# A minibinder for the biotin carboxyl carrier protein

The target was the biotin carboxyl carrier protein of acetyl-CoA carboxylase from Peptococcus.

Target sequence: MTIDEIERLLRAFDHSGVTGLTVKTADGTVKMTKATPPSRVLAADGAGEVPVCEQVTTAGPDVLDLVQAPLAGTYYAAPSETAEPFVQVGDRVEVGQTIAVIEAMKVMNEVPSTVSGQVVAILPENGSVIGYHETILQVDTHV

Starting binder sequence: GYILDIDTRFYIPEMPEPLRMRARARGGVVEVIVEIMEYARRMADMLGAKYVDINVTVRPDHHN

Structure prediction before any mutation:
């Protein structure tokens, strides 16, 4: 990578919310990191009890969680046009399981599930344009 | 051009291991990485992740 390219990446990294960036090329490796105070998060997160999830009849519909689009782009249900879909209604998914690809500016971004459960609905159509925060999946986390 | 393999890790306080997200792109290195950083930040907000590490491997596209 050139010095100009490294400077552009550093500027973008500085303005991003990303904590670390490592770029490996044939010419070498560039690593950027931000200092963060990790211990303060533990102090703020000191409530160890499950917050009354049995009592959370007041916390809204606990049986469904949503997987939403993190960026606008073209939704694809499969890794390629000829491949089988990542998931179908009725399938079980786990946290971190790839459930879709969103293509933006020639970047194919795998979208991992943020929840574990059974897929109840898949809202976008394959090949359709979706927006930021649009719902992709409805998942029943009870199962 | 170049082929970029991207492996993003989201560190979520409630999870013992980081969540991994993969992407692949062909194009300019800087342009792709900038897009990936924006996507990773938005995904981290949705996940409630505290730290996000992006690892990129750049390979030349041997197709001339």
């Amino acid at each position: 990578m050139t010095i100009d390219e490294i400077e552009r990446l550093l500027r973008a990294f500085d303005h991003s919310g990303v904590t670390g960036l490592t770029v490996k090329t044939a010419d070498g490796t560039v690593k950027m990191t931000k200092a963060t105070p990790p211990s303060r998060v533990l102090a703020a997160d000191g409530a160890g009890e499950v917050p009354v999830c049995e009592q959370v009849t007041t916390a809204g519909p606990d049986v469904l969680d949503l997987v939403q689009a993190p960026l606008a782009g073209t939704y694809y249900a499969a890794p390629s046009e000829t491949a089988e879909p990542f998931v179908q209604v009725g399938d079980r998914v786990e946290v971190g399981q790839t459930i879709a690809v969103i293509e933006a500016m020639k970047v194919m971004n795998e979208v991992p599930s943020t929840v574990s459960g059974q897929v109840v609905a898949i809202l976008p159509e394959n090949g359709s344009v979706i927006g930021y925060h649009e719902t992709i999946l409805q998942v029943d986390t009870h199962v | 051009g170049y082929i970029l393999d991207i492996d993003t890790r989201f560190y979520i306080p409630e999870m013992p291991e980081p969540l991994r997200m993969r992407a692949r792109a062909r194009g300019g290195v800087v342009e792709v990485i900038v897009e990936i950083m924006e996507y990773a930040r938005r995904m981290a907000d949705m996940l409630g992740a505290k730290y996000v590490d992006i690892n990129v491997t750049v390979r030349p596209d041997h197709h001339n």

All structures and outcomes here were computed by a structure prediction model, not measured, and real binding may differ.

## R41→D

The first design placed aspartate at R41, a residue in the binder's helix that rested against target G17. The mutation was predicted to be neutral, so the starting sequence remained the working design. D41 touched target S16 and hydrogen-bonded to the backbone of target G17, but a few contacts elsewhere disappeared, possibly offsetting the gain.

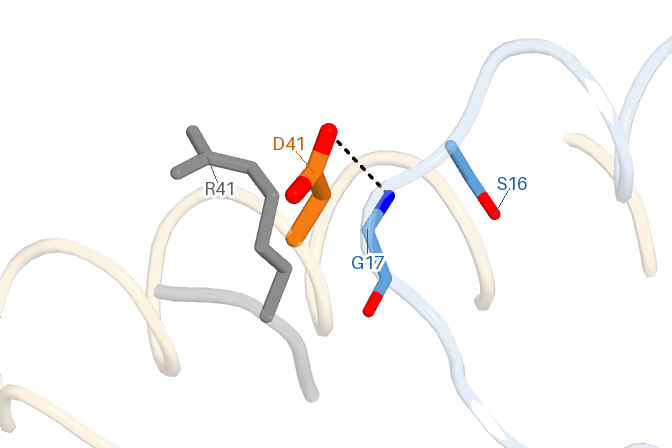
R41→D beside target S16 and G17, with the old side chain in gray, the new one in orange and target residues in blue. Here and below, any dashes link polar atoms that lie close in one sampled model; the description keeps to bonds found in a majority of the models.

## I12→V

Binder I12 lay in a loop and made no lasting contact with the target. Shortening it to valine left computed binding about the same. V12 also stayed clear of the interface, which probably explains the indifference.

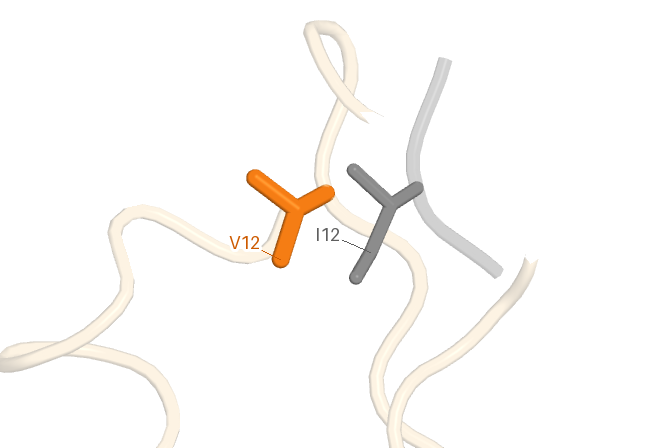
I12→V, with no target residue near enough to be drawn.

## V29→I

V29, early in the binder's helix, leaned on target M1. Isoleucine was predicted to be neutral here. It touched the same methionine, and its extra carbon found no new partner.

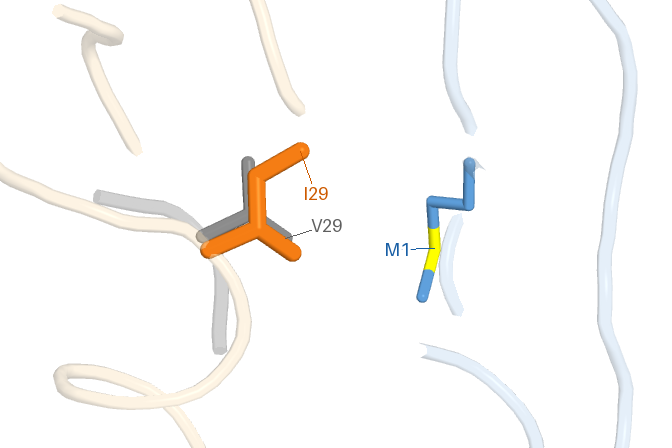
V29→I next to target M1.

## R42→K

Lysine replaced binder R42, which reached from the helix to target P70 and Y132. The design was expected to bind about as well as before. K42 only grazed those residues, suggesting that close side-chain packing here mattered little.

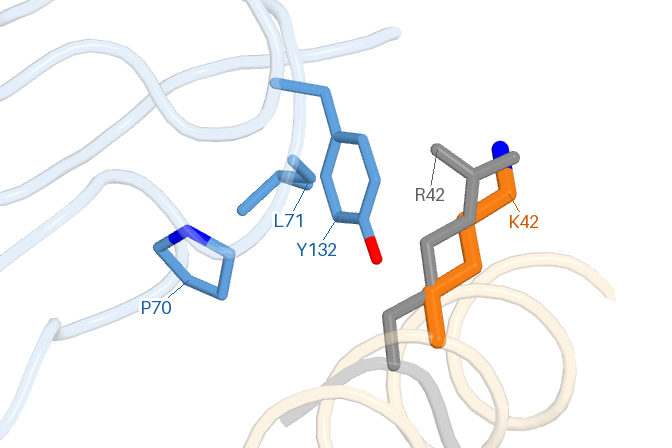
R42→K with target P70, L71 and Y132.

## V52→I, D53→N and N55→L

These mutations fell in the binder's third strand, which paired with a target strand. V52 touched target V18 and made backbone hydrogen bonds with target T19 and G20, D53 bonded to the backbone of target G20, and N55 brushed target T22.

By the score, the design was level with the working design. I52 and N53 preserved the old interactions, while L55 settled against target T22 and K24. Strand pairing runs through the backbone, which may be why it tolerated these side chains.

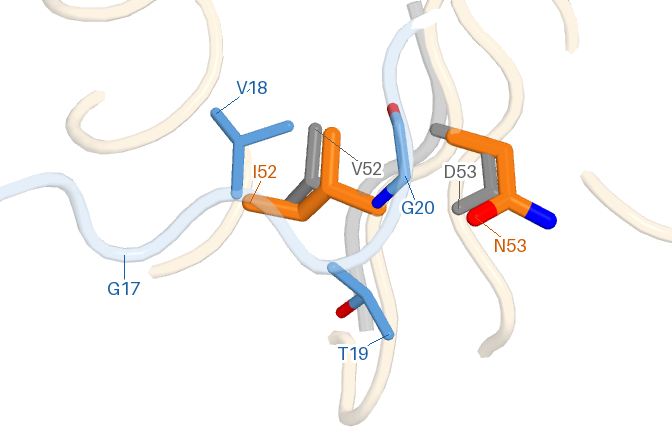
V52→I and D53→N alongside target G17, V18, T19 and G20.

## V30→I, Y39→L and I54→M

In the binder's helix, V30 met target E5, R8 and L9, while Y39 touched target P70, L71 and N109 and hydrogen-bonded to the backbone of target E110. Binder I54 lay against target V18 and L21 within the strand pairing.

Together the mutations were predicted to be neutral. I30 made only glancing contact, L39 lost the hydrogen bond, and M54 kept its backbone pairing and target L21 but let go of target V18. The contacts do not explain why these losses cost so little.

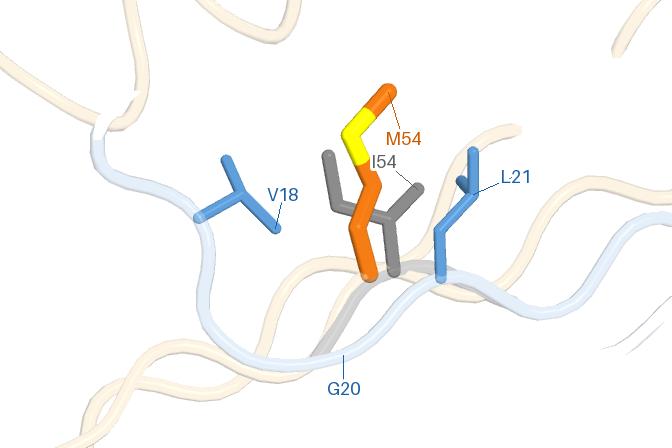
I54→M near target V18, G20 and L21.

## L47→F

Binder L47, late in the helix, touched target T114. With phenylalanine in its place, computed binding went up, and this became the working design.

F47 kept target T114 and also reached target P70. Aromatic rings often sit well against proline, so the larger side chain plausibly filled this site better. The surroundings adjusted too: binder M21 gained target P70, N109 and E110, while binder Y39 lost target P70 and binder M43 lost target P112.

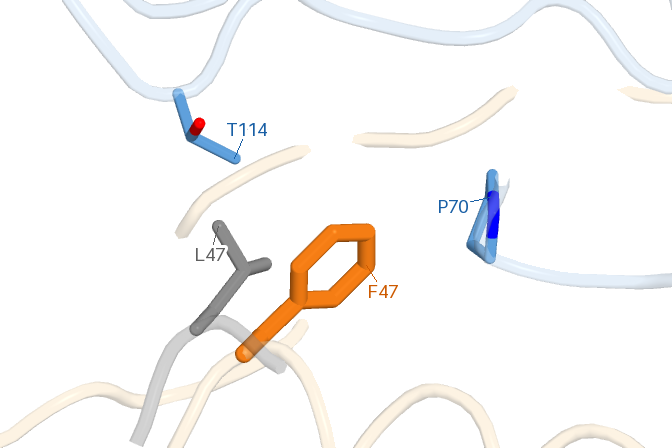
L47→F with target P70 and T114.

## R24→E, R26→K and R41→K

R24, in the binder's second strand, formed a backbone hydrogen bond with target M108. Nearby, binder R26 skimmed target K106, and binder R41 still rested on target G17.

The combination was predicted to weaken binding and was dropped. E24 retained the backbone bond, and both lysines made only faint contact. The charge reversal at 24 was the most drastic chemical change, but this design could not single out a cause.

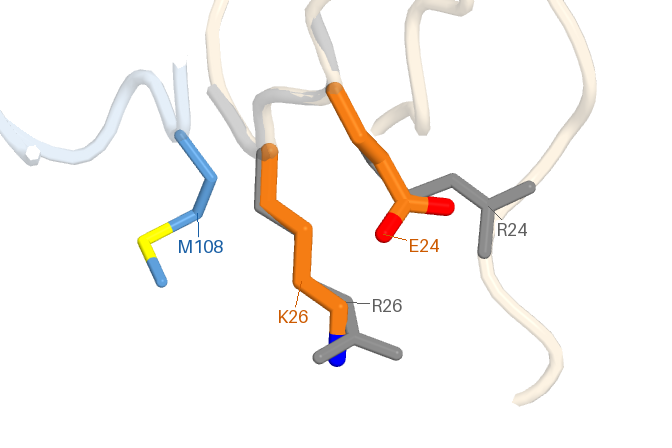
R24→E and R26→K with target M108.

## M21→R, Y51→I and D53→L

Binder M21, in the second strand, nestled among target P70, N109, E110 and P112. In the third strand, binder Y51 touched target T19 and D53 bonded to the backbone of target G20.

This design was expected to be a much weaker binder. R21 only brushed target M108, N109 and E110, and binder R22 lost its backbone bond and salt bridge to target E110. I51 and L53 both lay against target T19. A charge introduced beside the prolines may have unsettled the second strand, although no design tested M21→R alone.

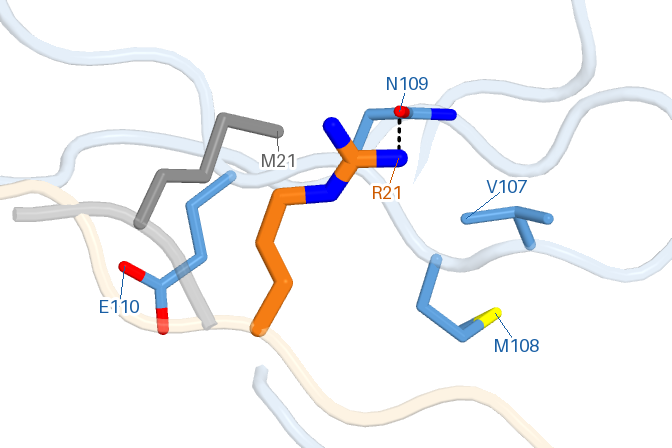
M21→R with target V107, M108, N109 and E110, the old binder superimposed on the new pose.

## I54→V

Valine replaced binder I54, the strand residue touching target V18 and L21. Computed binding hardly moved, and the mutation was not kept. V54 preserved both contacts and the backbone pairing, so a slightly smaller hydrophobic residue apparently sufficed.

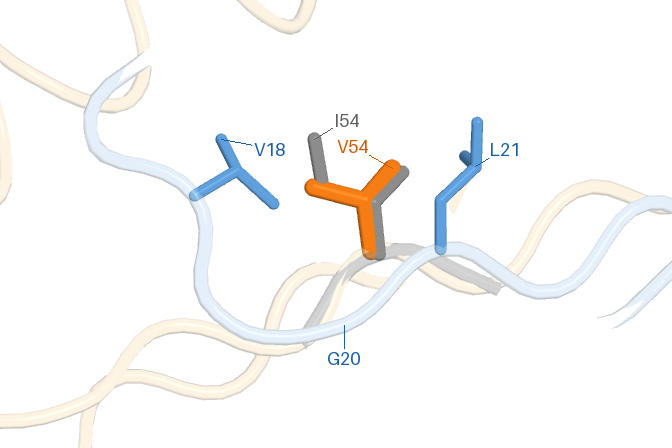
I54→V beside target V18, G20 and L21.

## R24→M

Here binder R24, whose backbone bonded to target M108, alone became methionine. The mutation was predicted to be strongly deleterious.

M24 lost that bond and merely grazed target V107. Binder R22 also lost its backbone bond to target E110, and binder M21 left target E110 and P112. Arginine seemed to help hold the whole strand in place, though its own backbone contact does not explain how.

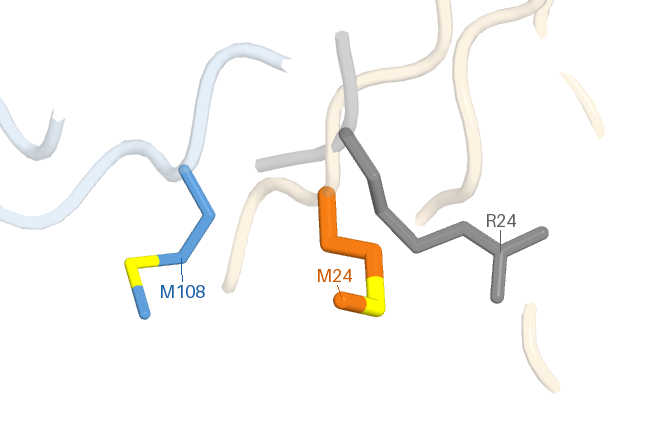
R24→M near target M108.

## L19→Y

Binder L19, in the second strand, rested on target P112. Changing it to tyrosine sent computed binding sharply down.

Y19 still touched that proline, but binder M21 lost target N109 and E110, and the salt bridge from binder R22 broke. The bulkier ring may have displaced the strand: an aromatic residue near a proline does not guarantee a better fit.

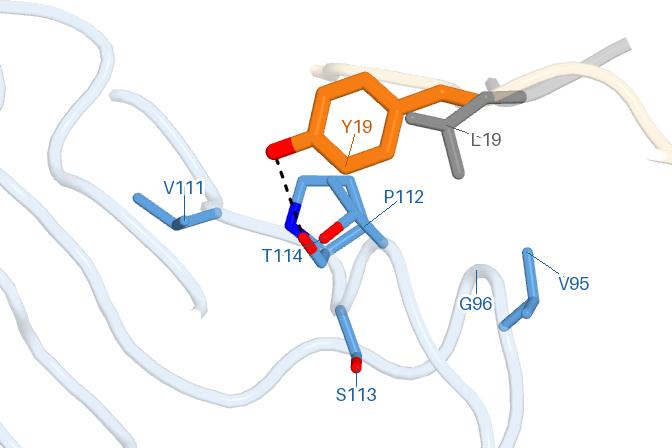
L19→Y among target V95, G96, V111, P112, S113 and T114.

## R22→Y

Binder R22 engaged target E110 through a backbone hydrogen bond, side-chain contact and a salt bridge. The tyrosine design was inferior by the score.

Y22 kept the backbone bond and the contact but, being uncharged, could not form the salt bridge. That loss was the likeliest reason, accompanied by binder M21 slipping off target P70 and E110.

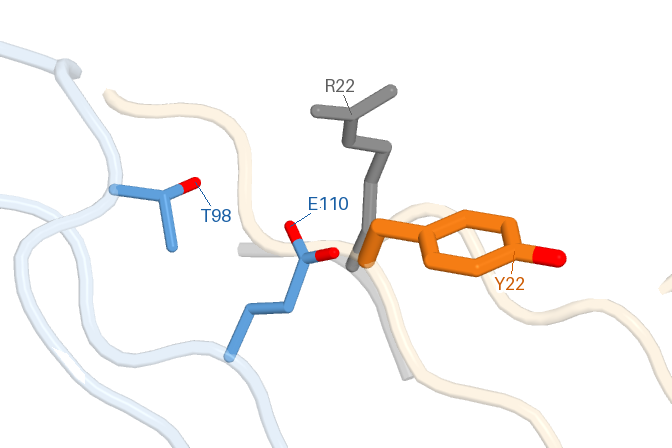
R22→Y with target T98 and E110.

## R41→D with F47 present

Aspartate was tried again at binder R41, which touched target G17, now in a working design containing F47. This time it was predicted to strengthen binding and was carried forward.

As before, D41 touched target S16 and hydrogen-bonded to the backbone of target G17, while binder M43 now gained target L71. A short carboxylate can accept hydrogen bonds from a loop's exposed amides, which may suit this site. The local contacts do not explain why it helped only now, so the benefit may depend on the background.

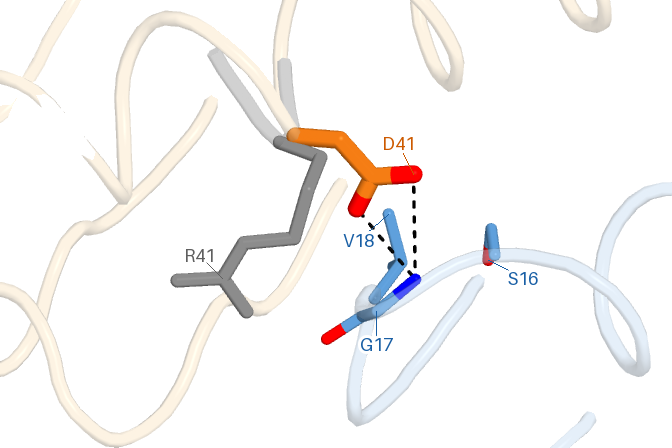
R41→D against target S16, G17 and V18.

## R24→L

Leucine took the place of binder R24, the backbone partner of target M108. It was predicted to weaken binding greatly.

The binder moved on the target, and L24 met target M105 instead. The backbone bonds to target M108 and E110 both vanished, as they had with methionine. Neither hydrophobic replacement sustained the pairing, and the design containing glutamate had also fared worse, suggesting a preference for arginine itself.

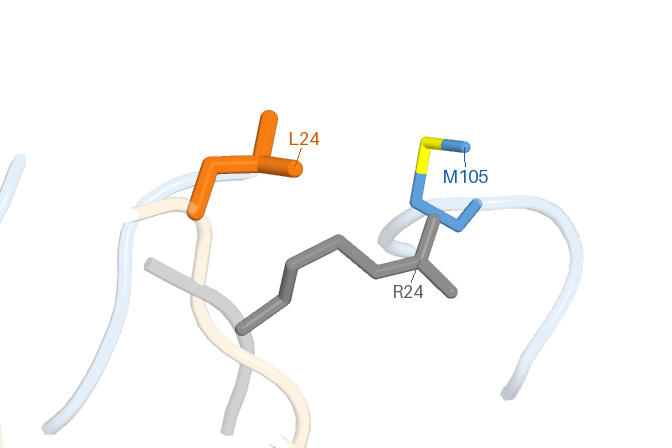
R24→L with target M105, the old binder overlaid on the new pose.

## R22→E

Binder R22 became glutamate. In the current working design the arginine touched target E110 and bonded to its backbone, though without a steady salt bridge. Computed binding fell steeply.

E22 kept the backbone bond but put a negative charge close to target E110. Repulsion would fit the order seen at this position: positive arginine best, uncharged tyrosine worse and negative glutamate much worse.

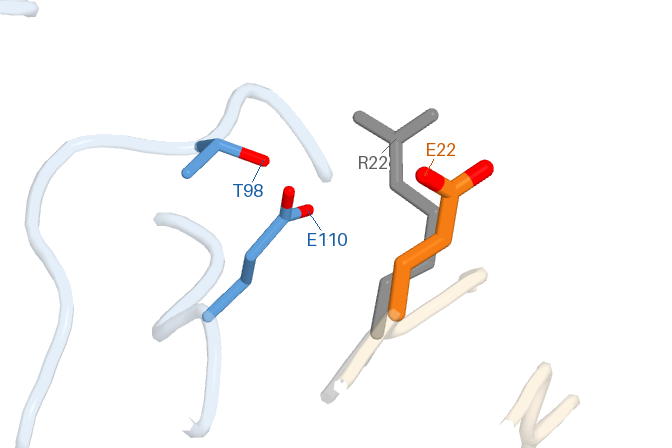
R22→E facing target T98 and E110.

## E35→Q, I36→F and D53→M

In the binder's helix, E35 touched target M105 and I36 touched target V107. In the third strand, D53 bonded to the backbone of target G20. The trio was predicted to be beneficial and became the working design.

Q35 made no lasting target contact, F36 lay against target V107, and M53 exchanged the hydrogen bond for contact with target T19 and G20. Added nonpolar surface may have helped, but no mutation could be credited individually. L53 had made the same contacts in a design that fared much worse.

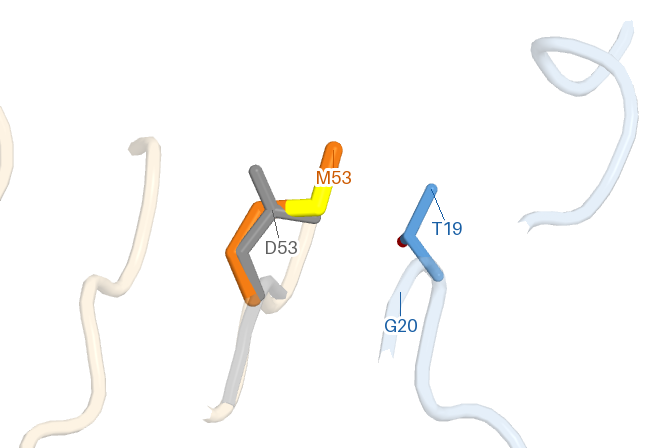
D53→M alongside target T19 and G20.

## R42→L

Binder R42 now touched target Y132 and hydrogen-bonded to it through the backbone. Leucine was predicted to be neutral and was not adopted. L42 kept both interactions, which, together with the lysine result, suggested that arginine was dispensable here.

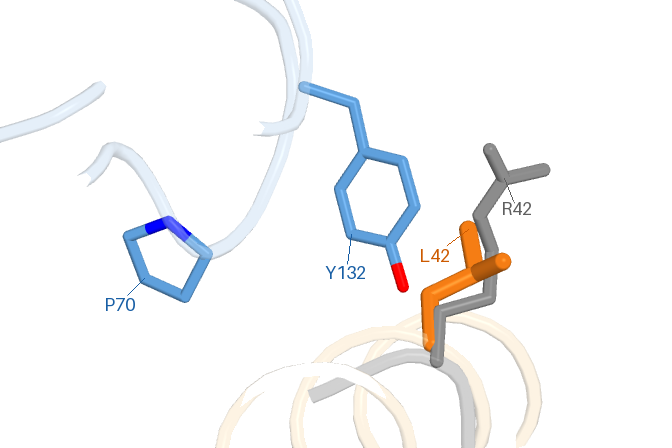
R42→L near target P70 and Y132.

## I54→T

Threonine replaced binder I54, which lay against target V18 and L21. The design was expected to be a weaker binder and was set aside.

T54 retained the backbone pairing and target L21 but lost target V18, and binder F36 lost target V107. Methionine had also lost target V18 in a neutral design, and valine, nearly threonine's shape, had been tolerated. The likelier problem was therefore a polar hydroxyl in a hydrophobic site.

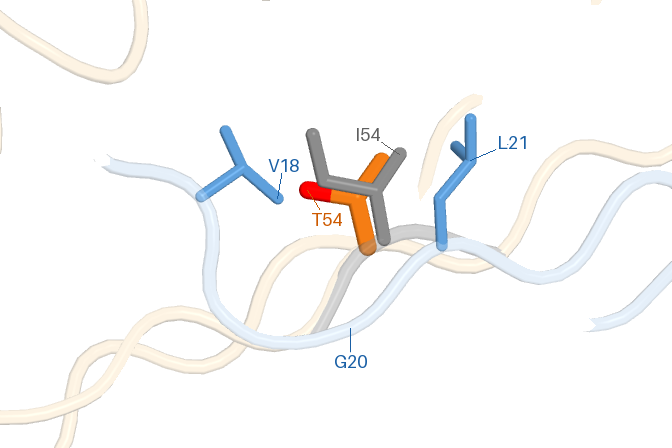
I54→T with target V18, G20 and L21.

## The final design

The best design carried E35→Q, I36→F, R41→D, L47→F and D53→M. It was expected to be a much stronger binder than the starting sequence, and its interface was predicted with confidence.

Final binder sequence: GYILDIDTRFYIPEMPEPLRMRARARGGVVEVIVQFMEYADRMADMFGAKYVMINVTVRPDHHN

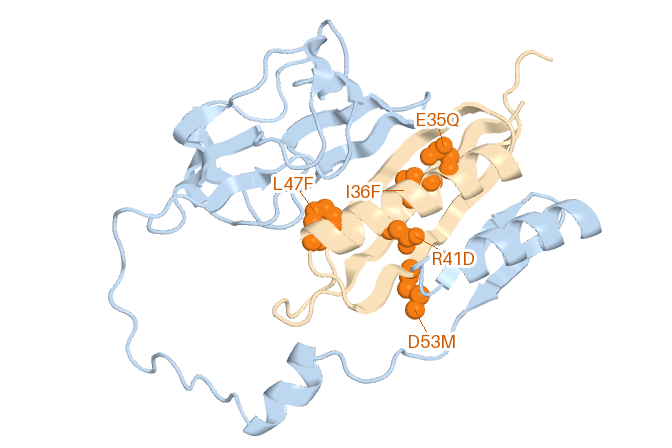
The whole final complex, with the target in pale blue, the binder in pale orange and side chains that differ from the start as orange spheres.

## What this target wants from a binder

The predictions favored a binder that paired a strand with each of two target segments and set a helix against the surface between them. The pairing with target M108 and E110 was the more sensitive. It did best with leucine at binder 19 and methionine at 21 near target P112, a positive residue at 22 facing target E110, and arginine at 24. Tyrosine at 19, an uncharged or acidic residue at 22, and methionine or leucine at 24 were all predicted to weaken binding, as were combinations containing R21 or E24.

The other pairing, from binder V52, I54, V56 and V58 to target T19 through K24, was more forgiving. Its clearest preference was for a hydrophobic side chain at binder 54, beside target V18 and L21, where threonine was disfavored.

Along the helix, binder V30, I33 and M37 covered target residues including L9, A12, F13 and L21, though I33 and M37 were never varied. The predictions favored phenylalanine at binder 47 against target P70 and T114 and, with that in place, aspartate at 41 beside target S16 and G17. Binder Q35, F36 and M53 were favored only as a group, while positions 12, 29 and 42 accepted the replacements tried.